The surface this antibody covers lies on a zinc-responsive transcriptional regulator from Pirellulaceae. It has two parts: a largely hydrophobic patch formed by helices, and the polar tail that ends the chain. The structures and binding effects described here are all inferred by computation, not observed.

The target: MSVDERQAKPRFIDMLRVGEAADFLGVCKETLRNWDRSGKLVPKRNPVTGYRYYKQEDLERFFKKVVEERGDA

The starting antibody Fv: VH: QVQLQESGPGLVKPSETLSLTCAVSGYSITSGDDWGWIRQPPGKGLEWIGSISYTGKTYYNPSLKSRVTISVDTSKNQFSLKLSSVTAADTAVYYCAGIDRRSQYPFNWGQGTLVTVSS VL: QSVLTQPPSVSAAPGQKVTISCSGSSSSLSLVKVSWYQQLPGTAPKLLIYDNNKRASGIPDRFSGSKSGTSATLGITGLQTGDEADYYCGTVTLQEPLVFGGGTKLEIK

Backbone model:
């Protein structure tokens, strides 16, 4: 592992930005923004830029919860 | 021995409402599975329209969402589809189906009924 | 409908084996189960495979399903002329509890 790889910004390392998260879940970016505004799926925010960041494991958990709630309805 | 049978008019005028009923026999519509509608334009693929859960909650295809209503009549063991403001693009064979509650796959299908939208 | 992509057609001789692919457009396909349907000419679709690899009641074991990553596969061995049909995959998304692939026409030559 090179020194350059260790210098990645750890706060947001291995996180997905809103576009990548949307692609992962198969939804559009505005859907993710609406879910953030409504509290359904809340990302971390860069405190300077305001950009949304998502952990993939949180996206997977959210996806499974939504799908399972349909089966349990 | 579950059987599903679609019924309703085969011809609908543009701008009017397409209305179909699915009669379920050999299985209670309240027994815990979901019920849904799928259509297939002539020569084309399958498109899910929407479904209704055993609790009455509805799910609709986003591309059709404003025009679709699915409802249940438990006393007749039937469920129905209304699709408003139809155009020629809504010409299709319409299937009703029983949908597995857990994995959301249509486990049983009606025979299908062709609905043509034409003046 | 680009959520699930299938080849438009495949062909094979009687007695041979064929596979039909179903590819998801997003990584979320790895989190869901895939189903497969057979539609014989002029008839309603019928369930072949559910939960990725489980055969529906009455479906012979020459039909099989698998899923790996964002791709699912229907396998048919010992092809018979009666297998000539359209084949569809189906799955769930966050916005739809049911979405279908575009379908694959199997021709037996």
């Amino acid at each position: 592992m090179s020194v350059d790889e260790r210098q990645a910004k750890p706060r947001f390392i291995d996180m997905l930005r809103v576009g990548e998260a949307a692609d992962f879940l198969g939804v559009c970016k505005e859907t993710l923004r609406n879910w953030d505004r409504s509290g359904k799926l809340v990302p971390k925010r860069n405190p300077v830029t305001g950009y949304r960041y998502y952990k993939q494991e949180d996206l997977e958990r959210f996806f499974k919860k939504v799908v399972e709630e349909r089966g349990d309805a | 021995q579950v059987q599903l049978q679609e019924s309703g008019p085969g011809l609908v005028k543009p701008s009017e409402t397409l209305s179909l009923t699915c009669a379920v026999s050999g299985y209670s519509i309240t027994s815990g599975d979901d019920w849904g509608w799928i259509r297939q334009p002539p020569g084309k693929g399958l498109e899910w329209i929407g479904s209704i859960s055993y609790t009455g909650k509805t799910y609709y295809n986003p591309s059709l969402k404003s025009r679709v209503t699915i409802s249940v009549d438990t006393s007749k063991n039937q469920f129905s589809l209304k699709l408003s403001s139809v155009t020629a693009a809504d010409t299709a064979v319409y299937y009703c189906a029983g949908i597995d509650r857990r994995s959301q796959y249509p486990f049983n299908w009606g025979q299908g009924t062709l609905v043509t939208v034409s003046s | 409908q680009s959520v699930l992509t299938q080849p438009p057609s495949v062909s094979a001789a009687p007695g041979q084996k064929v596979t039909i692919s179903c590819s998801g457009s997003s990584s979320s396909l790895s989190l869901v189960k895939v189903s497969w349907y057979q539609q014989l000419p002029g008839t309603a679709p019928k369930l072949l495979i559910y939960d990725n690899n489980k055969r529906a009641s009455g479906i012979p074991d020459r039909f099989s399903g698998s899923k790996s990553g964002t791709s699912a596969t229907l396998g048919i061995t010992g092809l018979q002329t009666g297998d000539e049909a359209d084949y569809y995959c189906g799955t769930v998304t966050l916005q739809e509890p049911l979405v279908f692939g575009g379908g694959t026409k199997l021709e037996i030559k």

Residues are numbered sequentially along each chain, not by an antibody scheme. At the start, light-chain CDR1 and CDR3 cover the patch around target Phe24, Trp35 and Phe63, while heavy-chain CDR2 meets the tail, Arg70 to Ala73.

Does the light-chain S27Y/L31T mutant retain, exceed or fall short of the starting design's binding? It is predicted to fall short. Light-chain Ser27 rests on target Phe24, and Leu31 lies against target Phe24, Glu60, Phe63 and Lys64. Threonine may be too short and polar there, or tyrosine too bulky, but the mutant yields no reliable pose to check.

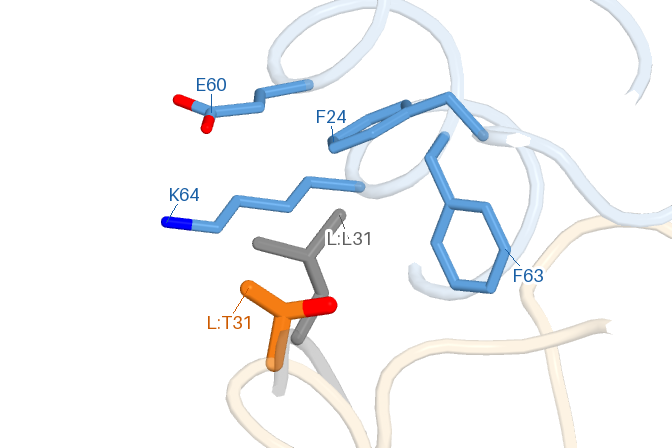
Light-chain L31T overlaid on the earlier pose near target Phe24 and Phe63, with the old side chain gray, the new one orange and target residues blue. Throughout, dashed lines are the polar contacts of just the one model drawn; the discussion ignores those that don't recur across predictions.

If heavy-chain T55S were made, would binding suffer? No, it is expected to hold about steady, so the starting design stays. This CDR2 threonine only grazes target Ala73, and serine keeps its hydroxyl, so probably little is lost, though the mutant's pose is uncertain.

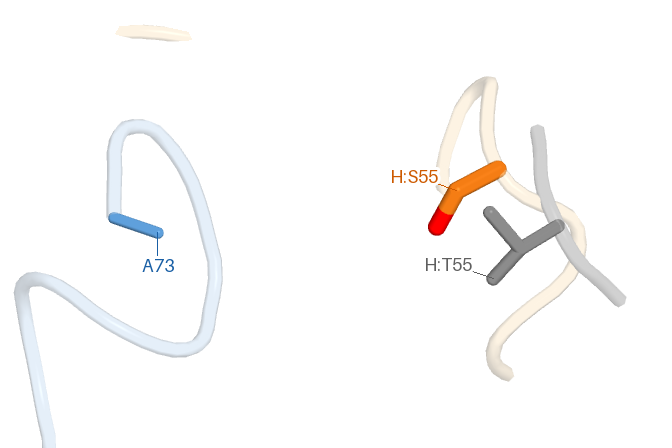
Heavy-chain T55S beside target Ala73.

Does heavy-chain R101H with light-chain L94W weaken or strengthen the association? The prediction is that it weakens it. Heavy-chain Arg101, in CDR3, just brushes target Gly71, whereas light-chain Leu94 nestles among target Leu25, Val27, Trp35, Phe63 and Val66. Tryptophan may overfill that pocket, but the mutant cannot be placed confidently and either mutation could be responsible.

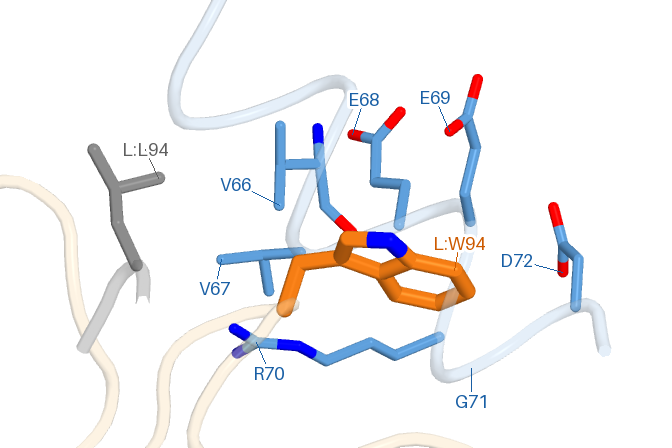
Light-chain L94W overlaid on the earlier pose, with target Val66 through Asp72.

Suppose someone swapped in light-chain P97D. Would that be an upgrade? No, a predicted downgrade, with no dependable pose. The proline makes only glancing contact with target Arg70. Aspartate could in principle pair with that arginine, but proline may matter more as a brace for CDR3.

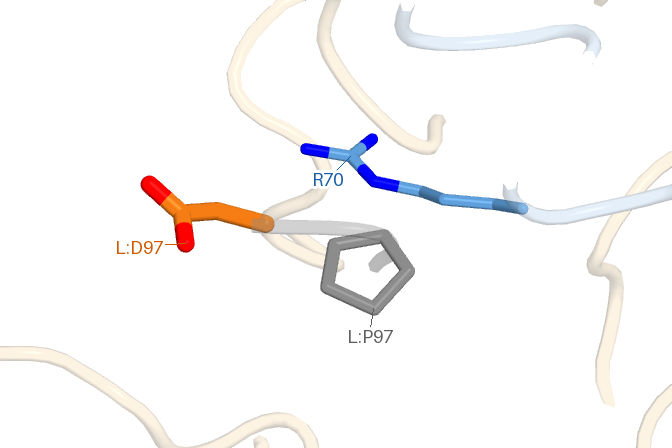
Light-chain P97D overlaid on the earlier pose beside target Arg70.

How does light-chain V92Y change binding? It boosts predicted binding, and the mutant becomes the best design so far. Both side chains lie against target Val67, but tyrosine offers a broader surface. Light-chain Ser28 loses target Phe63, while heavy-chain Ser53 and Tyr54 gain hydrogen bonds to the target's Gly71 backbone and Asp72, respectively. The ring may help seat the tail indirectly.

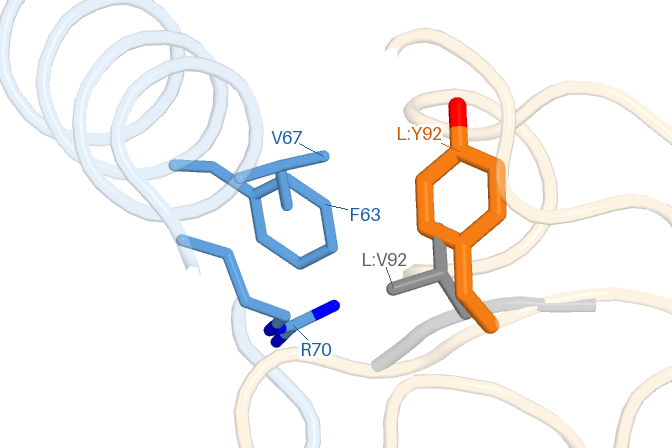
Light-chain V92Y with target Phe63, Val67 and Arg70.

Does light-chain L94W/Q95T retain, exceed or fall short of the binding of the best design so far? It falls far short in the prediction, and no convincing pose emerges. The mutations replace the pocket leucine and its neighbor, which leans on target Val27. A second loss involving tryptophan fits the idea of crowding, though it is again not tested alone.

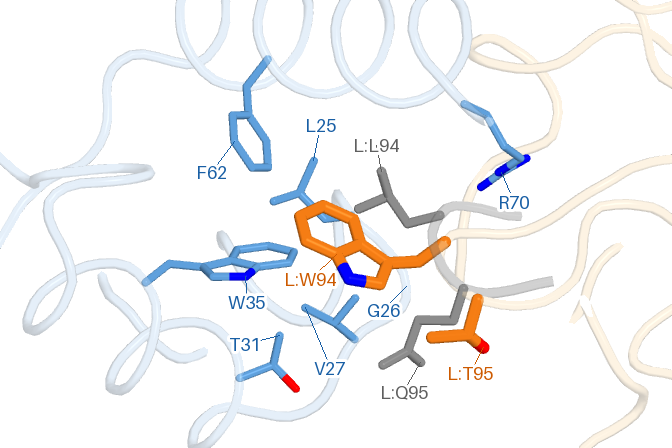
Light-chain L94W/Q95T overlaid on the earlier pose near target Leu25, Val27 and Trp35.

If heavy-chain T55S and light-chain Q95G were made, would binding suffer? Yes, predicted binding would suffer badly. Heavy-chain Thr55 now hydrogen-bonds to the target's Gly71 backbone, which serine could also do. Glycine removes the side chain touching target Val27 and may loosen light-chain CDR3, though no trustworthy pose confirms this.

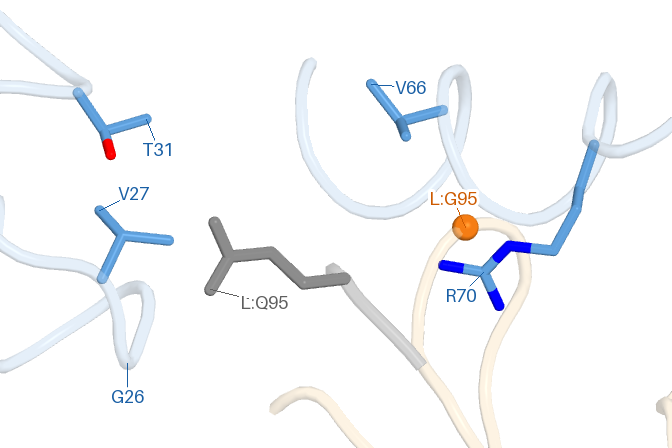
Light-chain Q95G overlaid on the earlier pose near target Val27 and Thr31.

Does heavy-chain T55S with light-chain L94I weaken or strengthen the association? It greatly strengthens it in the model, and both mutations carry forward. Light-chain Ile94 trades target Leu25 and Val27 for Phe62, keeping Trp35, Phe63, Val66 and the backbone hydrogen bond to Arg70. Heavy-chain Ser55 keeps the bond to target Gly71 and now rests on Ala73. Isoleucine's branching may suit the aromatic pocket, but T55S was tested alone only in an earlier design, so the credit cannot be divided.

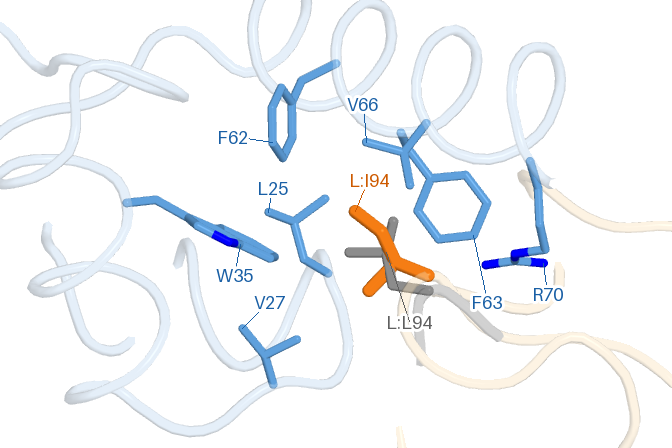
Light-chain L94I among target Trp35, Phe62, Phe63 and Val66.

Suppose someone swapped in heavy-chain Y54N/R101N. Would that be an upgrade? No, a steep computed downgrade. Heavy-chain Tyr54 touches and hydrogen-bonds to target Asp72, while asparagine makes no lasting contact. At heavy-chain 101, a faint touch on target Asp72 becomes one on Gly71. The pose shifts, and heavy-chain Ser53 and Ser55 lose their bonds to target Gly71, suggesting the shorter side chains cannot hold the tail.

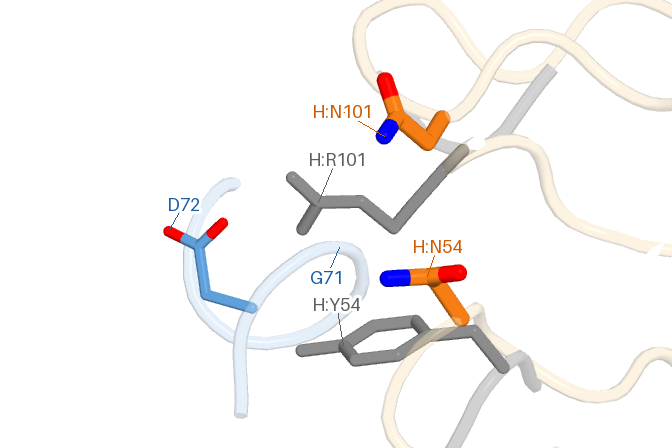
Heavy-chain Y54N/R101N near target Gly71 and Asp72.

How does heavy-chain S53Y with light-chain L29F change binding? It sharply erodes predicted binding. Light-chain 29 makes no sustained target contact before or after. Heavy-chain Tyr53 meets target Ala73 but gives up serine's bond to Gly71. Heavy-chain Tyr54 and Ser55 lose their hydrogen bonds too, and new contacts, including a bond from heavy-chain Tyr59 to the target's Arg70 backbone, apparently do not compensate.

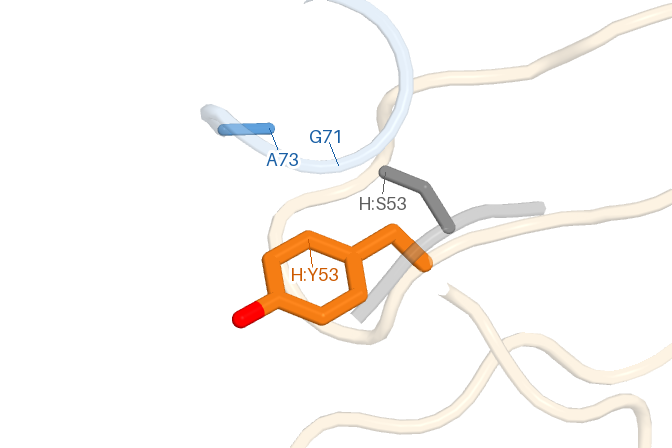
Heavy-chain S53Y with target Gly71 and Ala73.

Does heavy-chain S53Y with light-chain Q95L retain, exceed or fall short of the best design so far? Its modelled binding falls far short. Light-chain Leu95 keeps target Val27 and adds Trp35, but the pose moves, heavy-chain Tyr53 has no stable contact, and the same three hydrogen bonds to the tail vanish. The repeat suggests that the target's Gly71 backbone needs a small partner here.

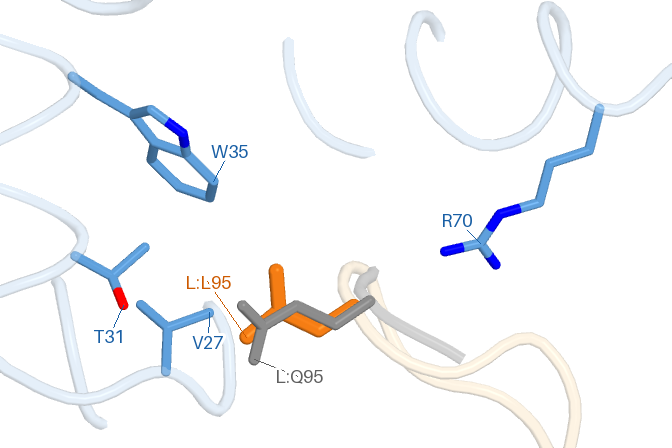
Light-chain Q95L with target Val27 and Trp35.

If light-chain Y92I/Q95L were made, would binding suffer? Yes, heavily, according to the prediction. The new residues still touch target Val67 and Val27, respectively, and the light chain gains contacts on the patch. Yet heavy-chain Ser53 and Tyr54 lose the hydrogen bonds that arrived with V92Y. That hints at a role for the ring, although Q95L may contribute.

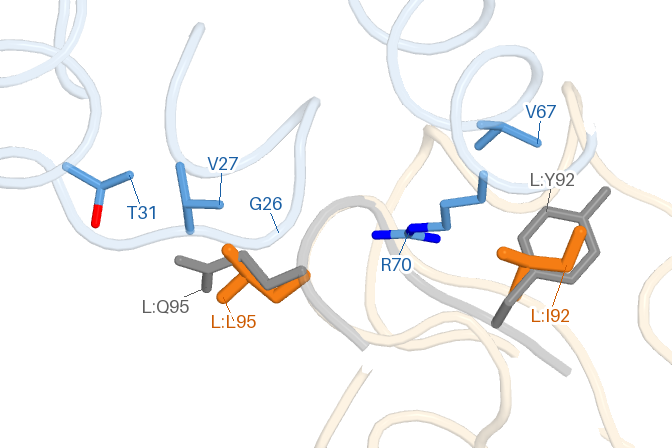
Light-chain Y92I/Q95L with target Val27 and Val67.

Does light-chain S27Y/T93Y weaken or strengthen the association? It is computed to weaken it greatly. Light-chain Ser27 now skims target Asp23 and Phe24, and Thr93 makes a backbone hydrogen bond to target Arg70. Either new ring might crowd the interface, but without a credible pose the cause stays open.

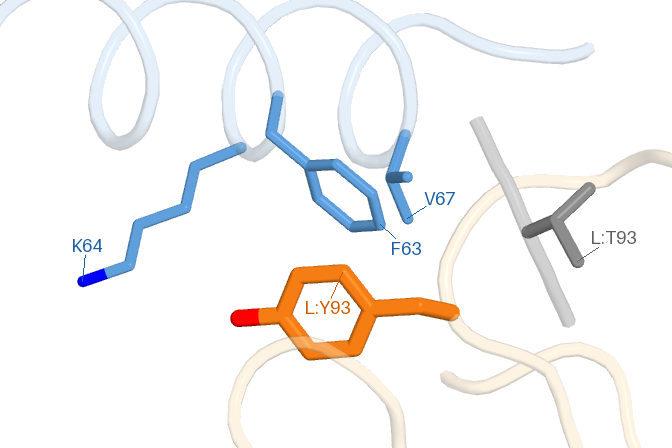
Light-chain T93Y overlaid on the earlier pose near target Phe63, Lys64 and Val67.

Suppose someone swapped in heavy-chain F107D and light-chain S27P. Would that be an upgrade? Yes, a predicted upgrade, and this becomes the best design so far. Light-chain Pro27 settles onto target Leu25 and Gly26, perhaps stiffening CDR1. Light-chain Ser28, Leu31 and Tyr92 gain contacts with target Phe24, Leu25 and Phe63, respectively, while light-chain Gln95 leaves target Val27. Heavy-chain 107 has no regular target contact in either form, so its share is unknown.

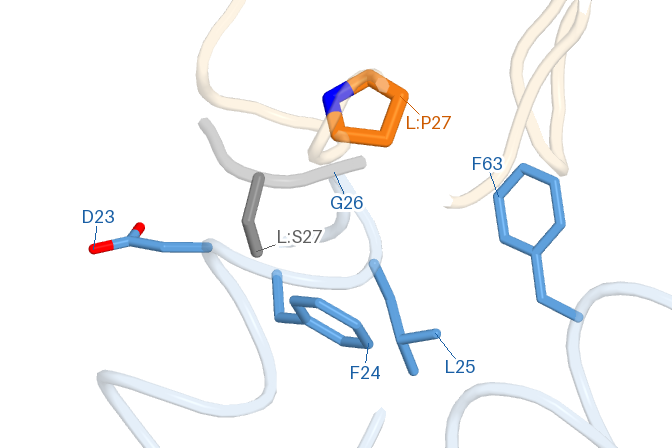
Light-chain S27P near target Leu25 and Gly26, with the old binder overlaid on the new pose.

How does heavy-chain K57R with light-chain Y92A change binding? It erodes the expected binding. Arginine keeps lysine's charge and its contact with target Gly71, but alanine scarcely reaches target Phe63 and Val67, which tyrosine covered. Heavy-chain Arg101 also loses a hydrogen bond to the target's Arg70 backbone. The missing ring is the likelier cause, though it is not isolated.

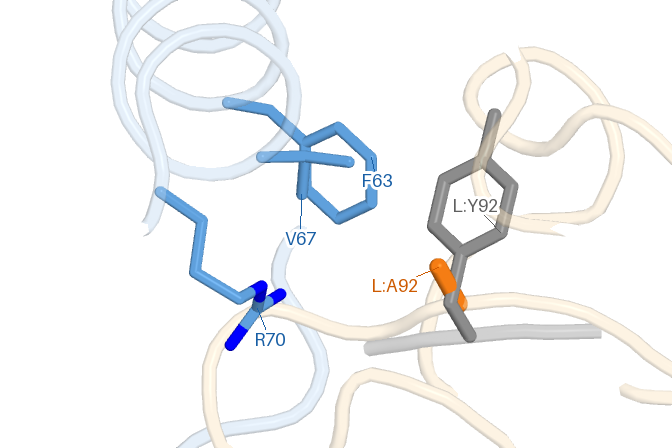
Light-chain Y92A with target Phe63 and Val67.

Does light-chain S26N retain, exceed or fall short of the best design so far? It is predicted to fall short. This CDR1 serine sits against target Asp23 and hydrogen-bonds to its backbone. Asparagine loses the bond and only brushes target Asp23 and Gly26, probably because its longer side chain misplaces the donor.

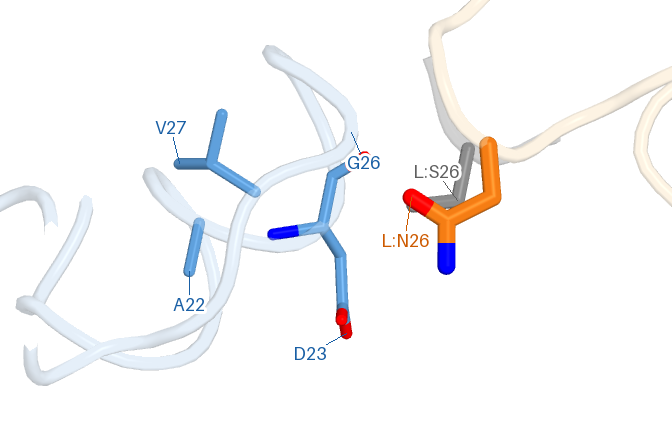
Light-chain S26N near target Asp23 and Gly26.

The best design overall carries heavy-chain T55S/F107D and light-chain S27P/V92Y/L94I. Its predicted binding is far better than the starting design's, with moderate confidence in the modelled interface.

The final sequence: VH: QVQLQESGPGLVKPSETLSLTCAVSGYSITSGDDWGWIRQPPGKGLEWIGSISYSGKTYYNPSLKSRVTISVDTSKNQFSLKLSSVTAADTAVYYCAGIDRRSQYPDNWGQGTLVTVSS VL: QSVLTQPPSVSAAPGQKVTISCSGSSPSLSLVKVSWYQQLPGTAPKLLIYDNNKRASGIPDRFSGSKSGTSATLGITGLQTGDEADYYCGTYTIQEPLVFGGGTKLEIK

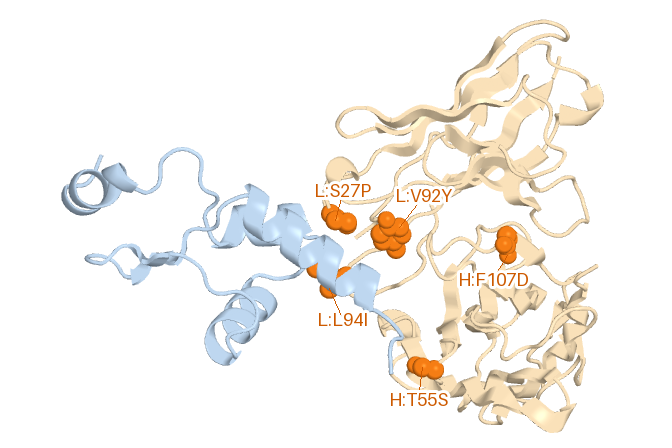
The final complex, with the target pale blue, the binder pale orange and the side chains that differ from the start as orange spheres.

On this target's hydrophobic patch, the predictions favor a medium-sized aliphatic side chain, isoleucine at light-chain 94, among target Trp35, Phe62, Phe63 and Val66. They also favor tyrosine at light-chain 92 over target Phe63 and Val67, and leucine at light-chain 31 against target Phe24 and Phe63. Along the patch's edge, the preferred design has compact light-chain residues, Ser26 and Pro27, and it keeps light-chain Pro97 beside target Arg70.

The tail appears to want well-placed polar groups. Heavy-chain Ser53, Ser55 and Tyr59 hydrogen-bond to the target's Gly71 backbone, while heavy-chain Tyr54 and Arg101 meet target Asp72 with a hydrogen bond and a salt bridge.

The predictions argue against asparagine at light-chain 26 and aspartate at light-chain 97. On evidence from paired mutations only, they also discourage large rings at heavy-chain 53 or light-chain 27, 93 and 94, and replacing light-chain Gln95. Above all, extra contact with the patch does not appear to make up for losing hydrogen bonds to the tail.